# Reading an antibody interface with a winged helix-turn-helix protein

The antibody Fv studied here covers a mostly helical surface on a winged helix-turn-helix domain-containing protein from a Deltaproteobacteria bacterium. That surface joins the first helix, a glycine-containing loop and a stretch near the C-terminus, mixing nonpolar side chains with charged ones.

Target sequence: MNLKRAILLEYRRVHDASPAAPYLHARDGLAARLGVAYEALAAHVKELEQGRFLHWKAQDLYKLSPRGLRVTADPTELEREFPEE

Starting Fv: VH: QVQLVQSGAEVKKPGASVKVSCKAFGYTFTDYLIHWVRQAPGQGLEWVGWINPDNGATNYAQKFQGRVTMTRDTSISTAYMELSRLRSDDTAVYYCARLKYAYFDLDIWGQGTMVTVSS VL: DIQMTQSPSSVSASVGDRVTIACRASESIGFLLNWYQQRPGKAPQLLIYAAKLLRSGVPSRFSGSGSGTDFTLTINSLQPEDFATYYCQQSYFAPYTFGGGTKLEIK

Predicted starting complex, target first:
Amino acid sequence: MNLKRAILLEYRRVHDASPAAPYLHARDGLAARLGVAYEALAAHVKELEQGRFLHWKAQDLYKLSPRGLRVTADPTELEREFPEE
Amino acid sequence: QVQLVQSGAEVKKPGASVKVSCKAFGYTFTDYLIHWVRQAPGQGLEWVGWINPDNGATNYAQKFQGRVTMTRDTSISTAYMELSRLRSDDTAVYYCARLKYAYFDLDIWGQGTMVTVSS
Amino acid sequence: DIQMTQSPSSVSASVGDRVTIACRASESIGFLLNWYQQRPGKAPQLLIYAAKLLRSGVPSRFSGSGSGTDFTLTINSLQPEDFATYYCQQSYFAPYTFGGGTKLEIK
Repeated sequence: MNLKRAILLEYRRVHDASPAAPYLHARDGLAARLGVAYEALAAHVKELEQGRFLHWKAQDLYKLSPRGLRVTADPTELEREFPEE
Repeated sequence: QVQLVQSGAEVKKPGASVKVSCKAFGYTFTDYLIHWVRQAPGQGLEWVGWINPDNGATNYAQKFQGRVTMTRDTSISTAYMELSRLRSDDTAVYYCARLKYAYFDLDIWGQGTMVTVSS
Repeated sequence: DIQMTQSPSSVSASVGDRVTIACRASESIGFLLNWYQQRPGKAPQLLIYAAKLLRSGVPSRFSGSGSGTDFTLTINSLQPEDFATYYCQQSYFAPYTFGGGTKLEIK
């Protein structure tokens, strides 16, 4: 199960819906879509930020970085970056 | 190997409830969401909702809110969908299906359970 | 809710033909669209996910394309086992709605 792809796609949904303010709190939006408590997502979110796929704004608020936007535009690219384990 | 096996066909009167079971085999039950999808005779597919077997969290289509309850028993790797206050337009085949992250595709489907509601 | 419109509702074709089935979303869903094949009396089976990625074991004569709102499923060189009903489904936002289906019939 590769939650990193799912997390990035959630942030892509936010970006597409609100490109002028494409921020999402990791605790709130991810749980409803993924069916997973934030505590199960937290390490993945941190790793995605460290890898520059997400940009941190404040507290638990993030948006897709340019790298994140590129890999979420094409499922082939997303699979290349985050292969199934 | 990997499969979902559902309970048998049900015939119900309007106003009754039905509970359909969906038993998972060949994979770790708690690692994947279970979606429920129904198909009225001669009609297309309609999403009902999902349950996360790990924590019991659910998400229901608004149309079924208040009438559907999804549960699970992890000790026997079984998901359940209960639909109450049945009416004739609830007559359908009810499928359970396993969701695969990250694209939320339904990669394994149960065989379906026919629920007939007739007065 | 995101509405999914499939066209045509049915198509008649011969073995060996190329067939294209269209699916349109009422709003952008990125590439989060899946295709299912349902043979008479059977449960649906996943064919294509993420608009264009083939499920393992699906023959290469099947292909998917599109992003945003307009998607297509193409079957090259139809085989007898391909005569079935095909459904698209958006996996972008709940409720995860399906298209109305396209019945592919032998001519």

All structures and binding effects here are computed, and none is measured. Numbering runs sequentially along each chain, and each variant is built on, and compared with, the best design so far.

## 1. Heavy-chain A102->S + light-chain L53->F

Heavy-chain A102 rests against target R5 and A6, and light-chain L53 against target P75 and E79. The pair leaves the predicted hold on the target about as it was and is not kept.

S102 hydrogen-bonds to target R5 and F53 keeps leucine's partners, but light-chain K52 loses its salt bridge to target D74. Gains and losses may cancel.

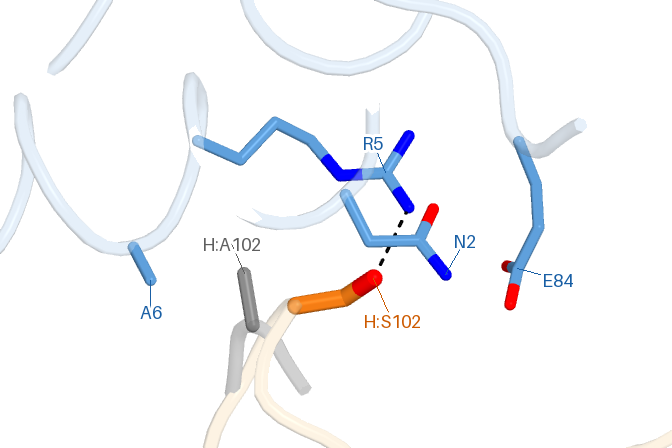
Heavy-chain A102->S near target R5 and A6, with the old side chain gray, the new one orange and target residues blue. These views use one predicted model apiece and draw its polar contacts as dashes; the discussion ignores those that don't recur across predictions.

## 2. Light-chain S91->D + F93->D + Y96->Q

In CDR-L3, the S91 backbone hydrogen-bonds to target R13, F93 lies against that arginine, and Y96 has no steady contact. With these mutations introduced, predicted affinity falls sharply, so they are dropped.

The complex cannot be modelled confidently. Acids near an arginine may look attractive, but these changes could disturb the loop that presents its backbone to R13.

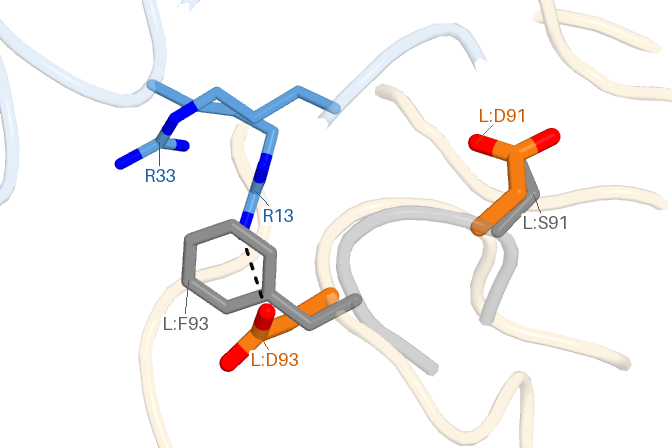
Light-chain S91->D + F93->D with target R13 and R33.

## 3. Heavy-chain D31->S + light-chain F31->W + L32->Y

Heavy-chain D31 grazes target M1. Light-chain F31 covers target L9, A73, D74 and P75, while light-chain L32 brushes target L9 and R13. All told, this variant is predicted to bind far more weakly and is discarded.

No reliable placement emerges. Two enlarged neighbours may crowd CDR-L1, though no single mutation can be blamed.

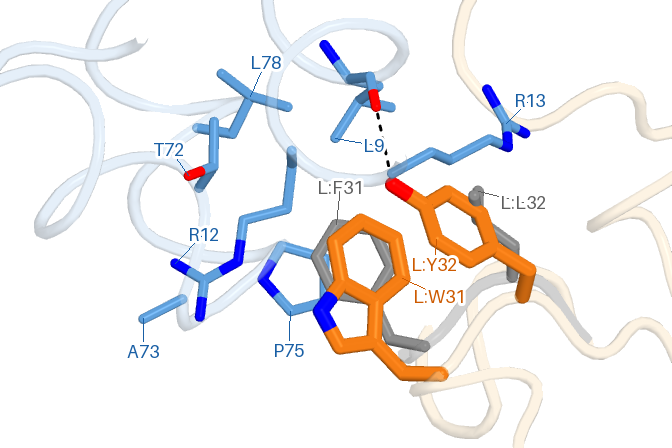
Light-chain F31->W + L32->Y with target L9, R13, A73 and P75.

## 4. Heavy-chain Y101->M + A102->S

In CDR-H3, Y101 touches target M1, L3, A6 and L34 and hydrogen-bonds to the L34 backbone. A102 meets target R5 and A6. The pair is predicted to be affinity-enhancing and becomes the best design so far.

M101 contacts target M1 and A6, S102 hydrogen-bonds to target R5, and heavy-chain Y103 and F104 gain contacts along the first helix. The loop may settle better, but the credit belongs to the pair.

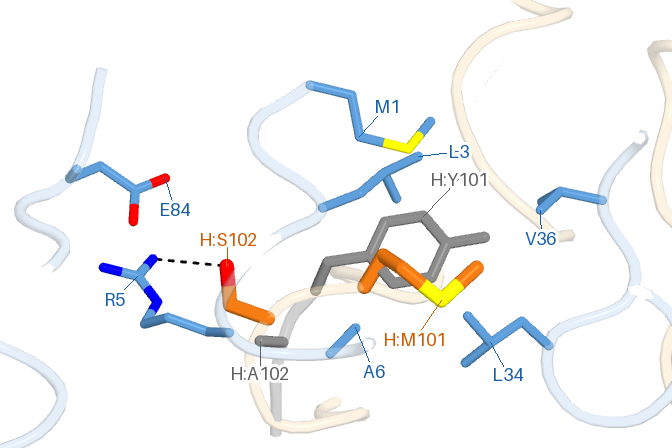
Heavy-chain Y101->M + A102->S with target M1, R5, A6 and L34.

## 5. Heavy-chain Y103->W

Y103 lies among target R5, L9, L78 and E79, hydrogen-bonding to E79. In the predictions, tryptophan appears to compromise binding, so tyrosine stays.

W103 reaches target P75 but loses L9 and the hydrogen bond. Its larger ring probably fits this site less well.

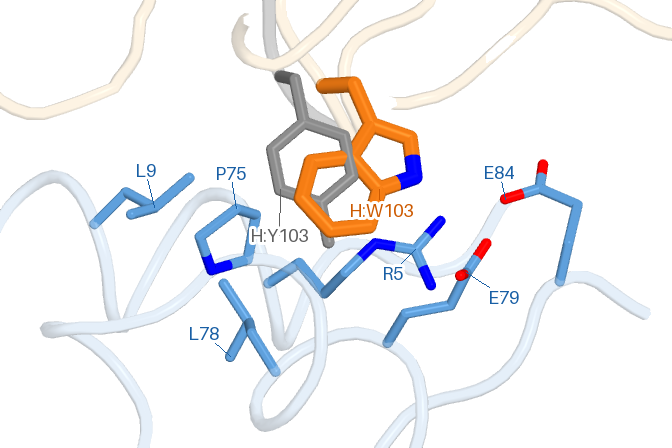
Heavy-chain Y103->W with target R5, L9, P75, L78 and E79.

## 6. Heavy-chain Y103->F

This mutation removes the hydroxyl through which Y103 can bond to target E79. It leaves the predicted hold far tighter and is carried forward.

F103 keeps tyrosine's packing partners and adds target P75. Light-chain Y49 now hydrogen-bonds to target E79, while heavy-chain M101 gains a backbone-to-backbone bond with target N2 and contact with L34. A plain ring probably suits these leucines and proline better, with the glutamate satisfied elsewhere.

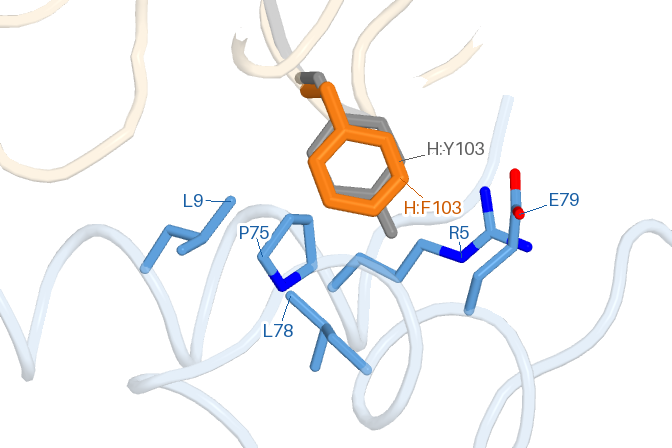
Heavy-chain Y103->F with target R5, L9, P75, L78 and E79.

## 7. Light-chain K52->H

K52, in CDR-L2, forms a salt bridge with target D74 and leans on P75. With histidine introduced, computed affinity falls, and lysine is retained.

H52 keeps only the proline contact. Shorter and mostly uncharged, it is probably a poor partner for the aspartate.

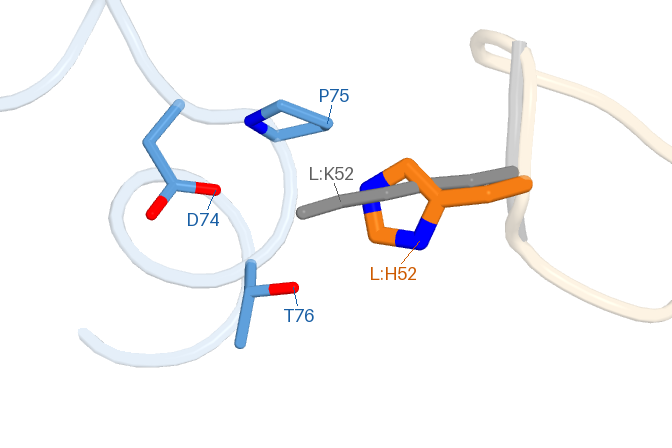
Light-chain K52->H with target D74, P75 and T76.

## 8. Heavy-chain W50->N + K100->R + light-chain F31->L

Heavy-chain W50 covers target G35, and heavy-chain K100 pairs with target E84. Light-chain F31 spans target L9 and T72 through P75. Overall, the variant is expected to bind far more weakly and is set aside.

Its binding geometry is uncertain. Removing two aromatic surfaces could be costly, but the three effects cannot be separated here.

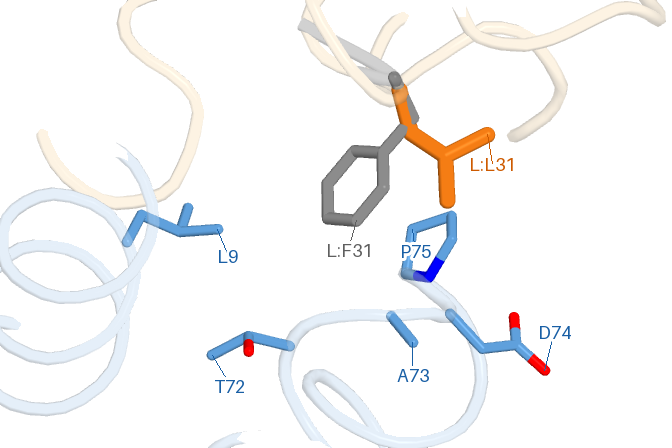
Light-chain F31->L, laid onto the earlier design's pose, with target L9 and T72 through P75.

## 9. Light-chain F31->L

Now only F31 changes, at its seat on target L9 and T72 through P75. The mutation is predicted to be strongly affinity-reducing and is rejected.

Again no dependable complex results, so this change alone could account for the previous loss. Leucine is hydrophobic too, which suggests that the broad, flat shape of the ring matters.

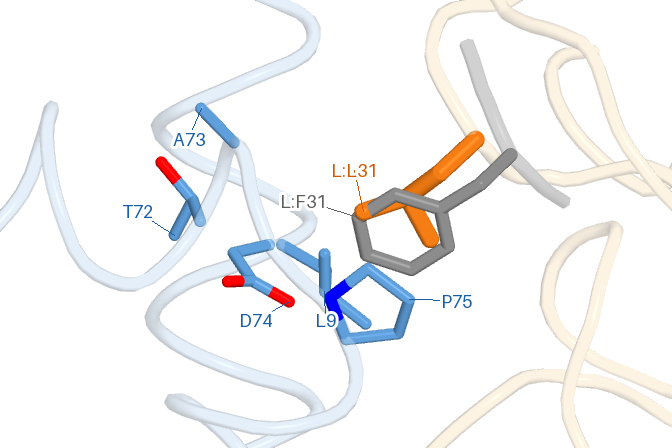
Light-chain F31->L with target L9, T72, A73, D74 and P75.

## 10. Heavy-chain F103->Y + light-chain K52->R

Heavy-chain F103 contacts target R5, L9, P75, L78 and E79, while light-chain K52 bridges to target D74. By computation, the pair appears to compromise binding severely, and neither mutation is kept.

R52 preserves the bridge and adds a hydrogen bond to target T76. Y103 regains its E79 bond but loses P75, and the backbone bond to target N2 disappears. Variant 6 makes tyrosine the likelier cause. New hydrogen bonds need not repay disturbed packing.

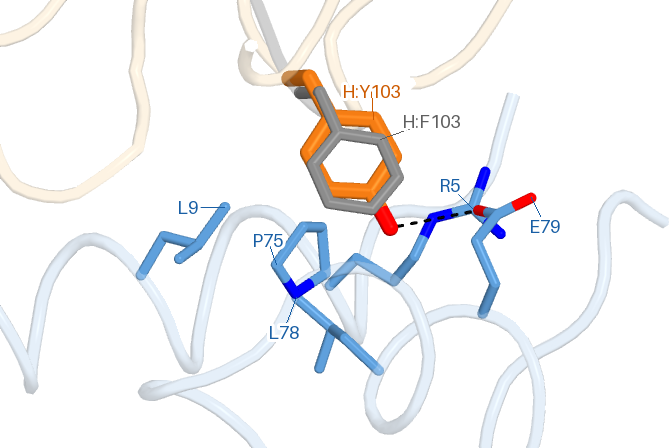
Heavy-chain F103->Y with target R5, L9, P75, L78 and E79.

## 11. Heavy-chain L33->F + A57->V + light-chain F93->L

Heavy-chain L33 skims target L34 and G35, heavy-chain A57 skims G35, and light-chain F93 now has no steady contact. The mutations leave the modelled hold essentially unchanged and are not adopted.

F33 lies against target L34, G35 and V36, and heavy-chain N55 bonds to the G35 backbone. However, heavy-chain M101 loses target N2 and L34, possibly offsetting those gains.

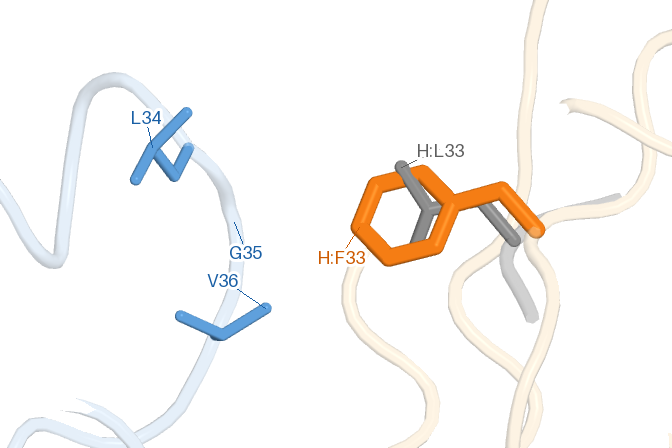
Heavy-chain L33->F with target L34, G35 and V36.

## 12. Light-chain Y49->E

Y49 is a framework residue that hydrogen-bonds to target E79. With glutamate in its place, predicted affinity drops, so tyrosine remains.

E49 makes no lasting contact. The lost bond, perhaps with repulsion between the two acids, is the likely reason.

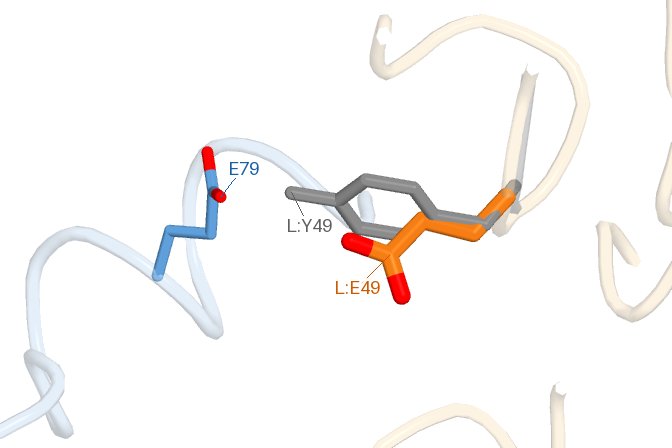
Light-chain Y49->E with target E79.

## 13. Heavy-chain M101->V

M101 touches target L3, A6 and L34 and shares a backbone hydrogen bond with N2. The valine variant is predicted to bind much more weakly and is dropped.

V101 touches only target M1. Short and branched next to the backbone, valine probably cannot reach methionine's nonpolar partners.

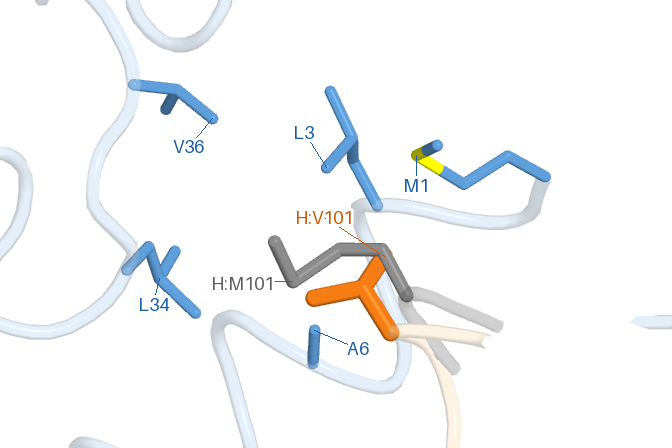
Heavy-chain M101->V with target M1, L3, A6 and L34.

## 14. Heavy-chain M101->Y

The starting tyrosine returns where M101 meets target N2, L3, A6 and L34. The change is computed to be affinity-reducing, so methionine stays.

Y101 contacts target M1, L3, A6, L34 and V36, and bonds to the backbone of L34 instead of N2. Despite its wider reach, the rigid ring may seat the loop less favorably.

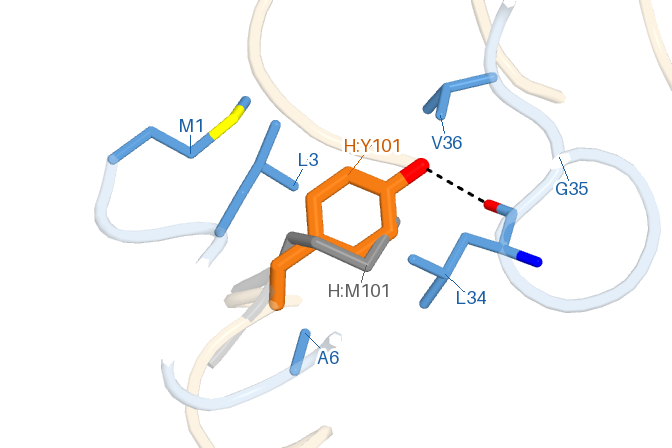
Heavy-chain M101->Y with target M1, L3, A6, L34 and V36.

## 15. Heavy-chain M101->T

A small polar residue replaces M101 against target L3, A6 and L34. In the model, this appears to compromise binding greatly, and it is not kept.

T101 touches only target E84. Heavy-chain K100 loses its salt bridge, and heavy-chain F103 loses target P75 and E79. As with valine, a short branched side chain seems unable to anchor the loop.

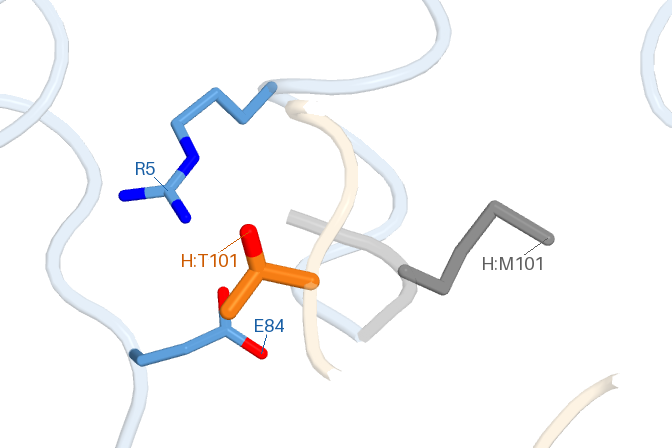
Heavy-chain M101->T with target R5 and E84, the old binder laid onto the new pose.

## 16. Heavy-chain F103->Y + F104->L + light-chain F31->T

All three phenylalanines touch target L9, and heavy-chain F104 also meets target A6, R13 and L34. Replacing them leaves the predicted hold far looser, so all three stay.

No trustworthy pose is found. The loss fits earlier results at heavy-chain 103 and light-chain 31, leaving the effect of F104->L unknown.

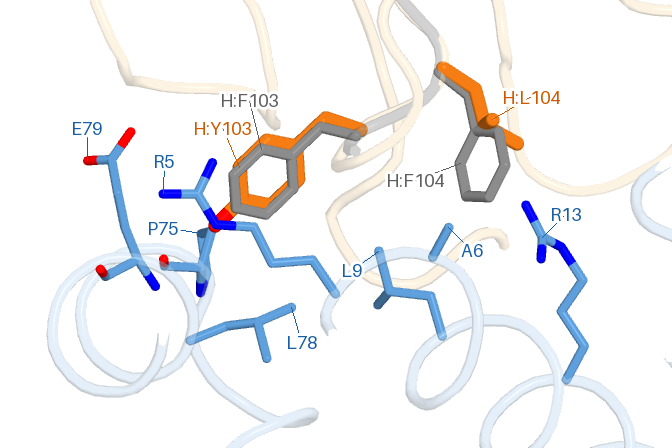
Heavy-chain F103->Y + F104->L, laid onto the earlier design's pose, with target A6, L9, R13 and E79.

## 17. Heavy-chain L33->M + A57->V + M101->L

L33 and A57 lightly touch the target around G35, while M101 engages target N2, L3, A6 and L34. With these mutations introduced, predicted affinity rises, and all three are kept.

L101 retains the N2 backbone bond and the L3 contact, M33 and V57 remain peripheral, and heavy-chain N55 bonds to the target G35 backbone. Leucine may offer enough reach with less flexibility, but the contacts neither clearly explain the gain nor single out a mutation.

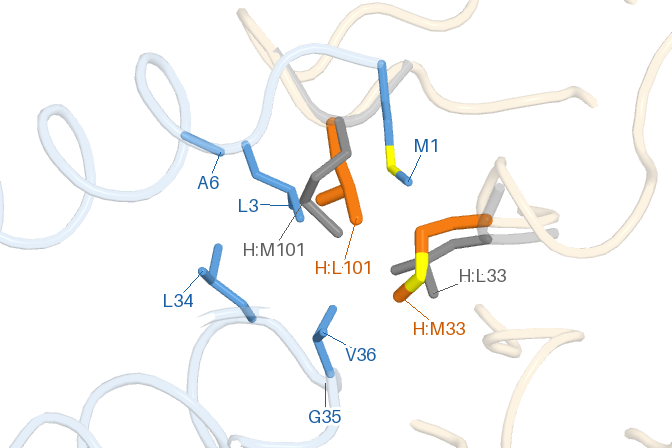
Heavy-chain M101->L + L33->M with target L3, A6, L34 and G35.

## What this target wants from a binder

Variant 17 is the best design overall and is predicted to bind far more strongly than the start. It carries heavy-chain L33->M + A57->V + Y101->L + A102->S + Y103->F, with the light chain unchanged.

Final Fv: VH: QVQLVQSGAEVKKPGASVKVSCKAFGYTFTDYMIHWVRQAPGQGLEWVGWINPDNGVTNYAQKFQGRVTMTRDTSISTAYMELSRLRSDDTAVYYCARLKLSFFDLDIWGQGTMVTVSS VL: DIQMTQSPSSVSASVGDRVTIACRASESIGFLLNWYQQRPGKAPQLLIYAAKLLRSGVPSRFSGSGSGTDFTLTINSLQPEDFATYYCQQSYFAPYTFGGGTKLEIK

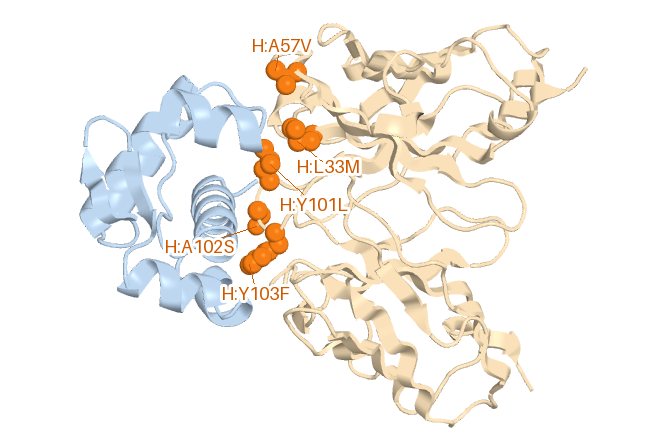
The final complex, with the target pale blue, the binder pale orange and side chains that differ from the start as orange spheres.

The predictions favor phenylalanines around target L9 and P75. Heavy-chain 103 prefers phenylalanine to tyrosine or tryptophan, and light-chain 31 prefers it to leucine. Heavy-chain F104 completes this cluster, though it is never changed alone. At heavy-chain 101, the favored designs have a medium-sized nonpolar residue, methionine or leucine, beside a serine that bonds to target R5.

Around this core, the predictions favor light-chain K52 opposite target D74 and light-chain Y49 opposite target E79. The best design also keeps heavy-chain K100 paired with target E84, CDR-H2 against target G35, and the CDR-L3 backbone bonded to target R13.

The predictions argue against short branched residues or tyrosine at heavy-chain 101, an acid facing target E79, and the combined acidic changes in CDR-L3. They also discourage trading well-fitted nonpolar packing for an extra hydrogen bond.